# Nanobody design against a sea cucumber dehydrogenase/reductase

The target was a putative dehydrogenase/reductase SDR family member 11-like protein from Aspidochirotida, possibly a single domain of it.

Target sequence: MHRWVGRVAMVTGAANGIGAATAKMLVDNGMKVAAVNWMKDFKACEDLADNLNKGQAERRLLPILCDISKEDQVLSMFKQIRAEFGRLDVCVNSAGVGPVGGDLIEGNTESWKLILDVNVIGLSLCTREAIRLMRERTDNSGYVIHIGSYCGHRIPNNHQLHFYAASKHAVKVLTEGLRRELRAINSNIRISSISPGAVDTQFGSDIITDLRTRPSLSSEDVADQVLHCLKQPQHVQVSQGKPILVDDQWSLVVSRH

Starting nanobody: QVQLQESGGGLVQPGGSLRLSCAASGFNLSKTDMYWVRQAPEKGLEWVSTIESTDDEIYYKDSVKGRFTVSRDNAKNTLYLQMNSLKPEDAAQYYCATDGPGYMPGPEYRGQGTQVTVSS

Predicted structure:
């Protein structure tokens, strides 16, 4: 991690859960972080910033209010990152919305649009602008990390997760597409996805999958996978990380061939 | 159909006061989280305050705490922002917002805003 000290990351969905744990882990490892969230729970982003910036000569964490589904707000956010930190080295796309109204027969159109607008469009807007900023440097370096889901690799039994799972499958396709585009321009920017099983987060508590006793990973378990990706030498790219509990039977991604 | 309409902006001198109103229609604002946000020219959106629906807890950005007060009138379905001791840095377009009627995770429903100008 010493090569990342003083480097700049952004983390979307940073108010709680995986995003907050990742933002904290990155600051603890010597990075400067733009912690991005929309209005829900934004006080938590400011509290995290107050805690991590206390006693520091330079700002370690910058809270940014941004609806990532809105292009003008994403562009304004990247102007703020440039103004405060002057660069971007790591983009962690952890923001996502859950599955309420995500079933198909009885599904809600506004919920479907919201799922796609945040999980696919918002992720894509942040990724595009992150790469633009990374490519302004002559070293041609950077790292984009998507927080996916096991739902991007299998269809879960809970019908309310169907449209959410579709969005995570789209992210899987876009991850490989981005990898190919970066190779075509001989970029050294890396791309990884982390597709965890069930995680104990506010987001996870809103998902109705196994309502009573579903065992789950911690947010720190997932943040450790981000850390693992960053620890790899520049010539090594982790394609996908799929952390699950040892006894998890329903999150498994199985090659059938 | 969710609609929000802000009003009560205007020109004030430093140290002055304004009261902003946010009229809500198409939903019951007492049952949703409500927010005040602002945007100055050439700046990003800035969170100002939250009033939570579940316990009526009110949170303020530190720079406005003690000067700004949020309240709501449930009978009129209206949110208020009382702004006292106004500073030049408070000049912005002010918006009220909510998560929406389906909450968790709602998209933003935001009005057109009202302009606050602070000049010496």
């Amino acid at each position: 991690m010493h090569r990342w000290v003083g480097r700049v990351a952004m983390v979307t969905g940073a108010a709680n859960g995986i995003g907050a744990a990742t933002a904290k882990m990155l600051v603890d490892n010597g990075m400067k972080v733009a912690a991005v969230n929309w209005m829900k729970d934004f006080k938590a982003c400011e509290d995290l910033a107050d805690n991590l910036n206390k006693g520091q000569a330079e700002r370690r964490l910058l809270p940014i209010l941004c609806d990532i589904s809105k292009e003008d707000q994403v562009l304004s956010m990247f102007k703020q990152i440039r103004a405060e930190f002057g660069r971007l080295d790591v983009c962690v796309n952890s923001a996502g919305v859950g599955p309420v109204g995500g079933d198909l027969i009885e599904g809600n159109t506004e919920s479907w649009k919201l799922i796609l607008d945040v999980n696919v469009i918002g992720l894509s807007l942040c990724t595009r602008e992150a790469i633009r900023l990374m490519r302004e440097r002559t070293d041609n370096s950077g790292y984009v990390i998507h927080i996916g889901s096991y739902c991007g690799h299998r269809i879960p039994n809970n019908h309310q997760l169907h449209f959410y799972a579709a969005s995570k499958h789209a992210v899987k396709v876009l991850t490989e597409g981005l990898r190919r585009e970066l190779r075509a321009i001989n970029s050294n920017i890396r791309i990884s996805s982390i597709s965890p099983g069930a995680v104990d987060t506010q987001f996870g508590s809103d998902i109705i999958t196994d309502l009573r006793t579903r065992p789950s990973l911690s947010s720190e378990d997932v943040a450790d996978q981000v850390l693992h990706c960053l620890k790899q030498p520049q010539h090594v790219q982790v394609s996908q990380g799929k952390p699950i509990l040892v006894d998890d039977q329903w999150s498994l991604v199985v090659s059938r061939h | 159909q969710v609609q929000l309409q802000e009003s009560g902006g205007g020109l004030v001198q430093p140290g002055g006061s304004l009261r902003l109103s946010c009229a809500a229609s198409g939903f019951n604002l007492s049952k949703t989280d409500m927010y005040w946000v602002r945007q100055a020219p050439e700046k990003g959106l800035e969170w100002v305050s939250t009033i939570e629906s579940t316990d009526d807890e009110i949170y303020y950005k530190d720079s406005v705490k003690g000067r700004f007060t949020v309240s709501r009138d449930n009978a009129k379905n209206t949110l208020y922002l009382q702004m006292n001791s106004l500073k030049p840095e408070d000049a912005a377009q002010y918006y009220c917002a909510t998560d929406g009627p389906g909450y968790m995770p709602g998209p933003e429903y935001r009005g057109q805003g009202t302009q606050v100008t602070v000049s010496s």

The site centred on a target loop carrying W38, M39, K40 and D41. It extended to a helix bearing F42, K43 and E46, the strand residue L65, and a second loop around V97. Numbering is sequential along each chain and follows no antibody scheme. All structures and outcomes here were computed by prediction, and none was measured in an assay.

## 1. L29F, E57K and E108F

Taken together, L29F, E57K and E108F appeared to disfavor predicted binding strongly. Of the replaced residues, only E108 in CDR3 had made steady contact, lying against target W38 and near D67. The variant could not be placed reliably, so contacts offered no explanation. The starting design remained the parent.

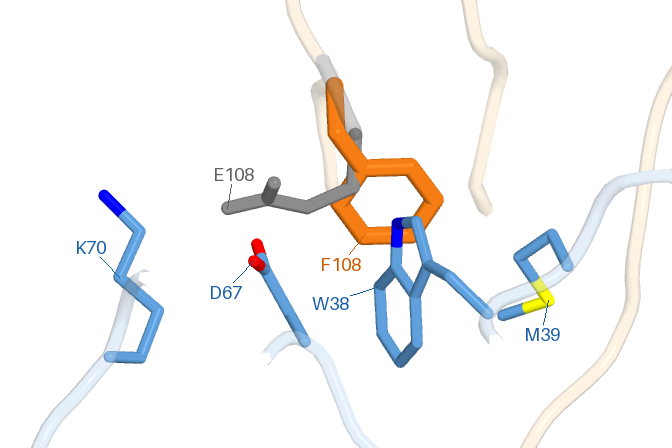
E108F is shown with target W38, M39, D67 and K70, with the old side chain gray, the new one orange and target residues blue. Throughout, dashed lines are the polar contacts of just the one model drawn; some don't hold up in repeat predictions, and the text doesn't count them.

## 2. M104N, P105M and E108K

With M104N, P105M and E108K in CDR3, the binder's engagement was predicted to be preserved. Binder K108 traded W38 packing and likely repulsion from D67 for a salt bridge to target E110. Position 105 moved from target V97 to L114, and binder N104 grazed target V100. Gains and losses may have cancelled as the binder shifted, and the parent was kept.

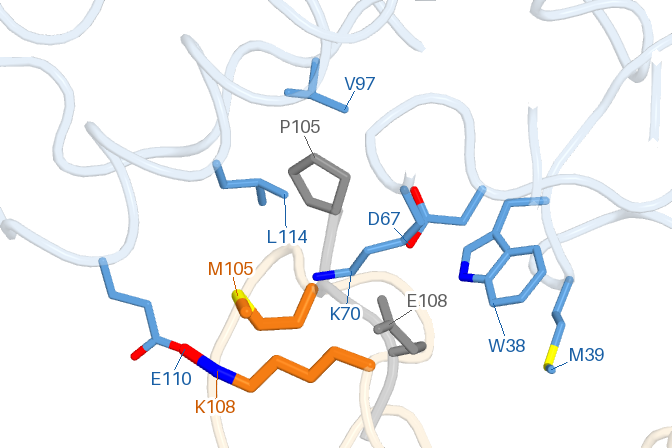
P105M and E108K are shown with target W38, D67, V97, E110 and L114.

## 3. D99Q and G102Y

The D99Q and G102Y variant had stronger predicted binding than the parent. In CDR3, D99 had only brushed target K40, whereas Q99 rested against W38 and hydrogen-bonded to the backbone of M39 and K40. Binder Y102 lightly touched target V97 and G98. The longer, neutral amide plausibly suited the loop backbone, though neither replacement was tested alone. This variant became the parent.

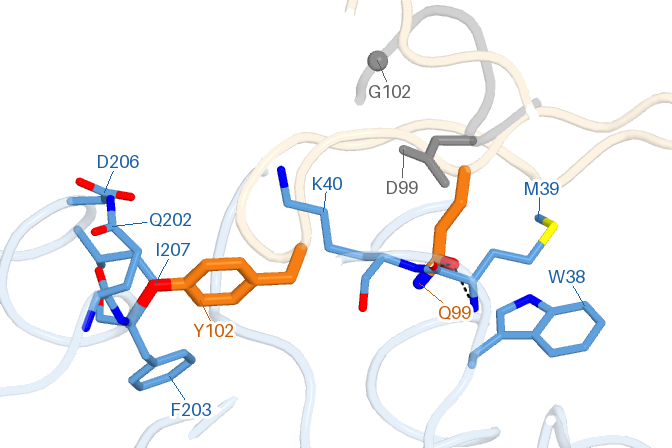
D99Q and G102Y are shown with target W38, M39, K40, F203 and D206.

## 4. Q99D and E108Y

As a pair, Q99D and E108Y appeared to disfavor modelled binding. Binder Y108 covered target W38 and M39 in a shifted pose, but D99 lost the glutamine's packing and backbone hydrogen bonds. The aromatic contact apparently did not compensate, and both replacements were dropped.

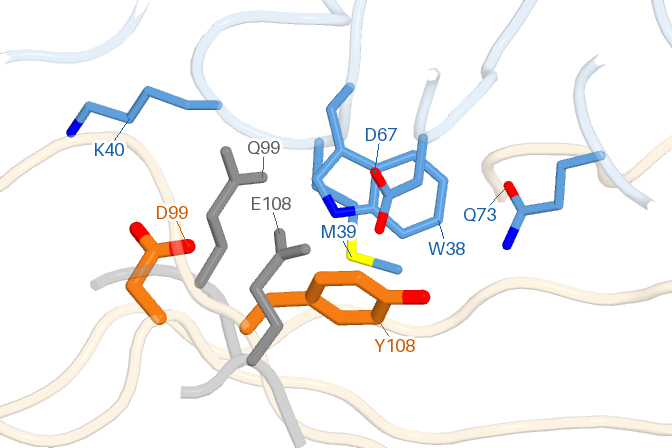
E108Y and Q99D are shown with target W38, M39, K40, D67 and Q73.

## 5. Q99E and M104D

When the binder took on Q99E and M104D, its predicted engagement was impaired. E99 kept a hydrogen bond to the target K40 backbone but lost the contacts with W38 and M39. Binder D104 formed a salt bridge with target K40, where methionine had made no steady contact. The cost of stripping water from two acids may have outweighed that pairing. The parent stood.

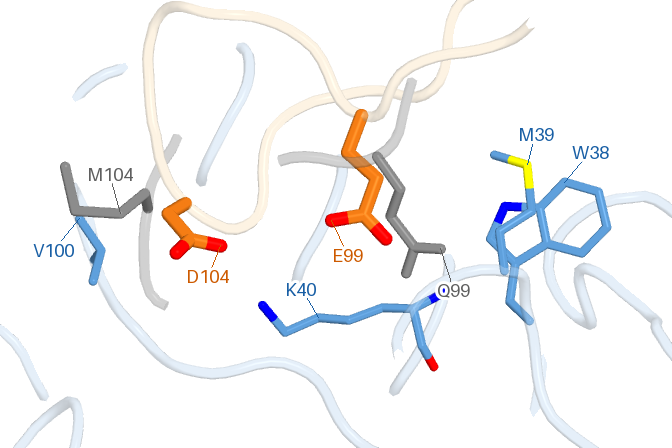
Q99E and M104D are shown with target W38, M39, K40 and V100.

## 6. Q99D and M104D

Computed binding of the Q99D and M104D variant was weaker than the parent's. Binder D99 only skimmed target M39 and K40, while D104 again paired with K40 but also approached the like-charged target D206. Lost glutamine contacts and charge repulsion were both plausible causes, and neither replacement was retained.

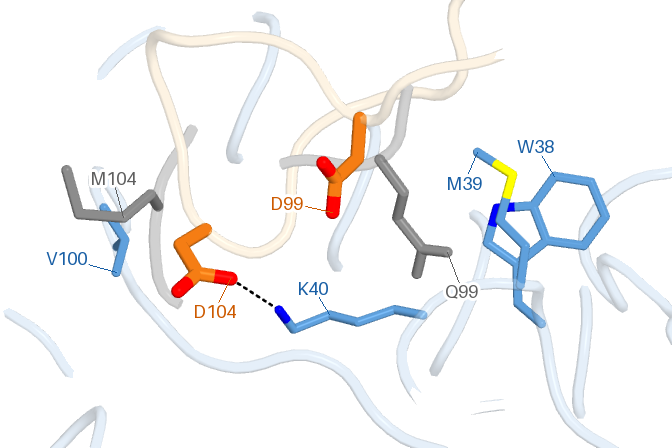
Q99D and M104D are shown beside target W38, M39, K40 and V100.

## 7. Q99D and E108F

In combination, Q99D and E108F appeared to disfavor predicted binding. The binder shifted, and neither new side chain held a steady contact, although binder Y60 gained a backbone hydrogen bond to target K43. The result again suggested that an acid suited position 99 poorly. The parent was unchanged.

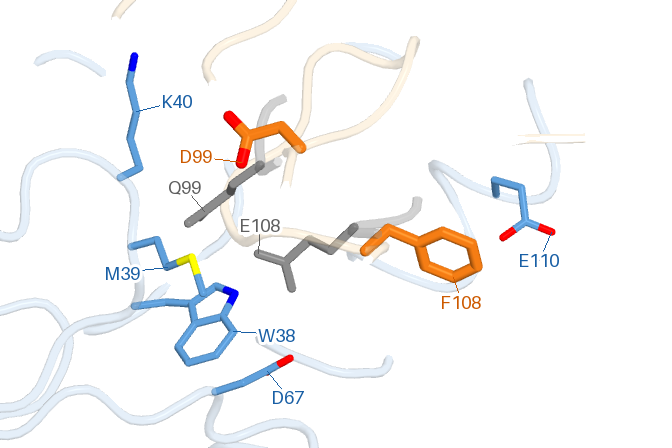
E108F and Q99D are shown with target W38, M39, K40, D67 and E110.

## 8. Y59S, A97I and Y102R

With Y59S, A97I and Y102R, engagement was expected to be preserved. S59 in CDR2 still met target K43, and I97 in CDR3 still met M39, suggesting some tolerance of size at both positions. Binder R102 brought positive charge near target K40, and binder D33 lost its salt bridge there. Binder Q99 also lost its W38 packing and K40 hydrogen bond. The contacts did not explain why this cost so little. The parent was kept.

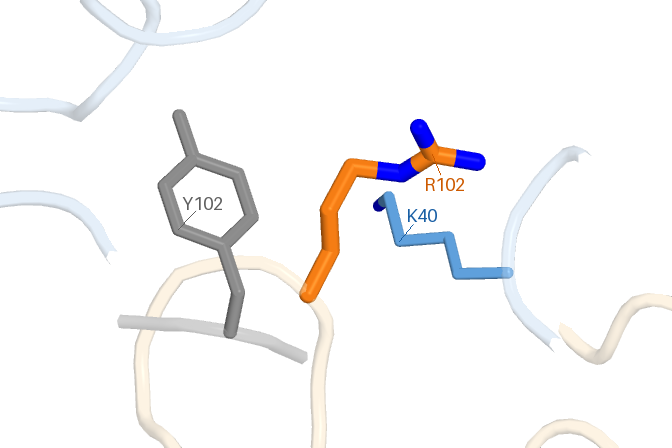
Y102R is shown with target K40, with the old binder superimposed on the new pose.

## 9. Y35N and Y103N

The Y35N and Y103N variant was predicted to bind more weakly than the parent. In CDR1, Y35 had spanned target M39 and K40, while asparagine reached only M39. In CDR3, position 103 lost its packing against target D206. The smaller polar side chains probably covered less of the target, and neither was carried forward.

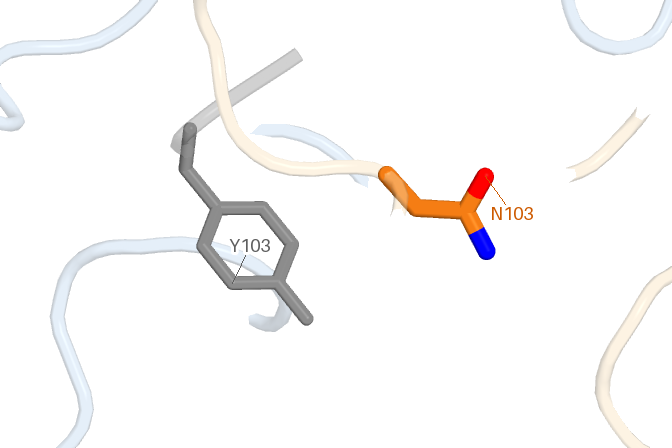
Y103N is shown with the old binder superimposed on the new pose and no target residue near enough to draw.

## 10. D33Q and Y102I

Taken together, D33Q and Y102I appeared to disfavor modelled binding strongly. In the parent, D33 in CDR1 had paired with target K40, and binder Y102 had brushed target V97 and G98. No dependable pose emerged for the variant, and it was set aside. Losing the salt bridge seemed an incomplete explanation, since variant 8 had tolerated that.

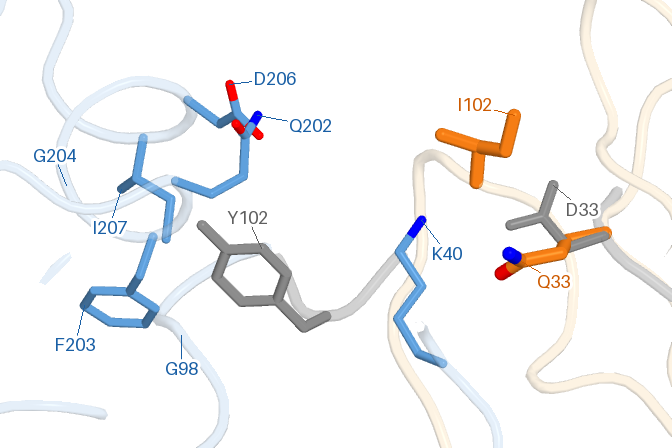
Y102I and D33Q are overlaid on the earlier design's pose, with target K40, G98, F203 and D206.

## 11. E52K, M104K and E108H

When the binder took on E52K, M104K and E108H, its predicted engagement was enhanced. Binder K104 gained packing against target V100, and H108 removed an acid near target D67 while only grazing W38, D67 and L114. K52 in CDR2 exchanged one like-charged target neighbor, D41, for another, K40. Salt bridges from binder D33 and D62 disappeared, so new packing and reduced repulsion between acids may have mattered more. This variant became the parent.

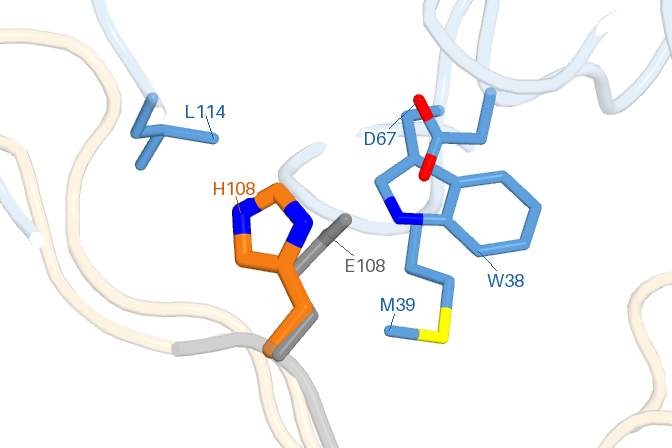
E108H is shown with target W38, M39, D67 and L114.

## 12. Y103V and P105G

Modelled binding of the Y103V and P105G variant was on par with the parent's. Binder Y103 had made a backbone hydrogen bond with target V100 and lain against D206 and I207, whereas valine simply packed against V100. G105 gave up proline's packing on target V100 and S111 for glancing contacts. New salt bridges in the shifted pose, binder D62 to target K43 and binder K104 to target D206, may have compensated. The parent stood.

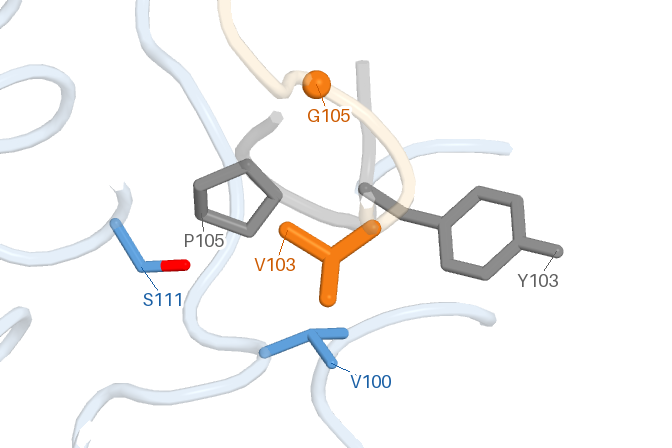
P105G and Y103V are shown with target V100 and S111, with the old binder superimposed on the new pose.

## 13. Y103V and H108F

As a pair, Y103V and H108F appeared to favor predicted binding. Binder F108 replaced histidine's light contacts with packing against target W38 and M39, while V103 left the tyrosine's partners for target N108. Binder Q99 lost its W38 packing and K40 hydrogen bond. The nonpolar ring plausibly suited tryptophan and methionine, but variants 1 and 7 suggested that any benefit depended on the surrounding sequence. Both replacements were carried forward.

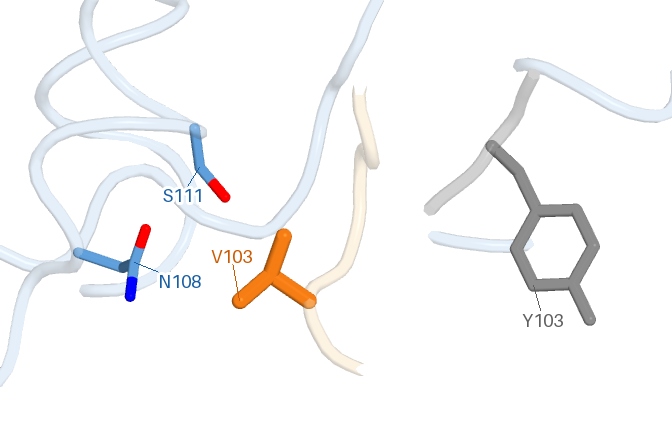
Y103V is shown with target N108 and S111, with the old binder superimposed on the new pose.

## 14. T54K and K104D

With T54K and K104D, engagement was predicted to be severely impaired. Position 54 in CDR2 made no steady contact before or after. Binder K104 had brushed target V100, G101 and S111, while aspartate brushed only V100. Such small contact changes did not explain so large a loss, and the parent was kept.

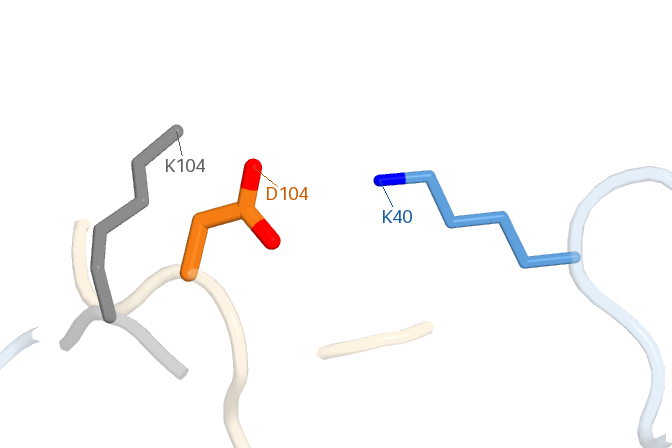
K104D is shown with target K40.

## The resulting design and what the target favored

Variant 13 was the best design, with far better predicted binding than the start. It carried E52K, D99Q, G102Y, Y103V, M104K and E108F.

Final nanobody: QVQLQESGGGLVQPGGSLRLSCAASGFNLSKTDMYWVRQAPEKGLEWVSTIKSTDDEIYYKDSVKGRFTVSRDNAKNTLYLQMNSLKPEDAAQYYCATQGPYVKPGPFYRGQGTQVTVSS

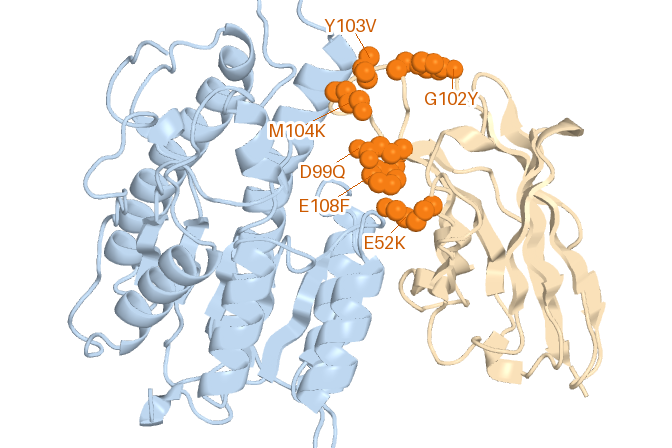
The whole final complex is shown with the target pale blue, the binder pale orange and side chains that differ from the start as orange spheres.

The predictions favored aromatic and nonpolar cover for target W38 and M39, supplied by binder Y35, V37, L45, A97 and F108 in a confidently modelled interface. Binder W47 and Y59 lay along the helix around target K43, and binder K61 paired with target E46. Binder P105 met target V97, L114 and I115, and V103 met target N108. The framework contacts were never varied, while positions 59, 97 and 105 tolerated replacement in combination.

Within CDR3, the predictions favored glutamine at 99, lysine at 104 and, alongside those and V103, phenylalanine at 108. They disfavored acids at 99 or 104, even when a salt bridge formed, as well as the pairs Y35N with Y103N and D33Q with Y102I. Because every variant combined replacements, these preferences were better supported as combinations than as rules for single positions.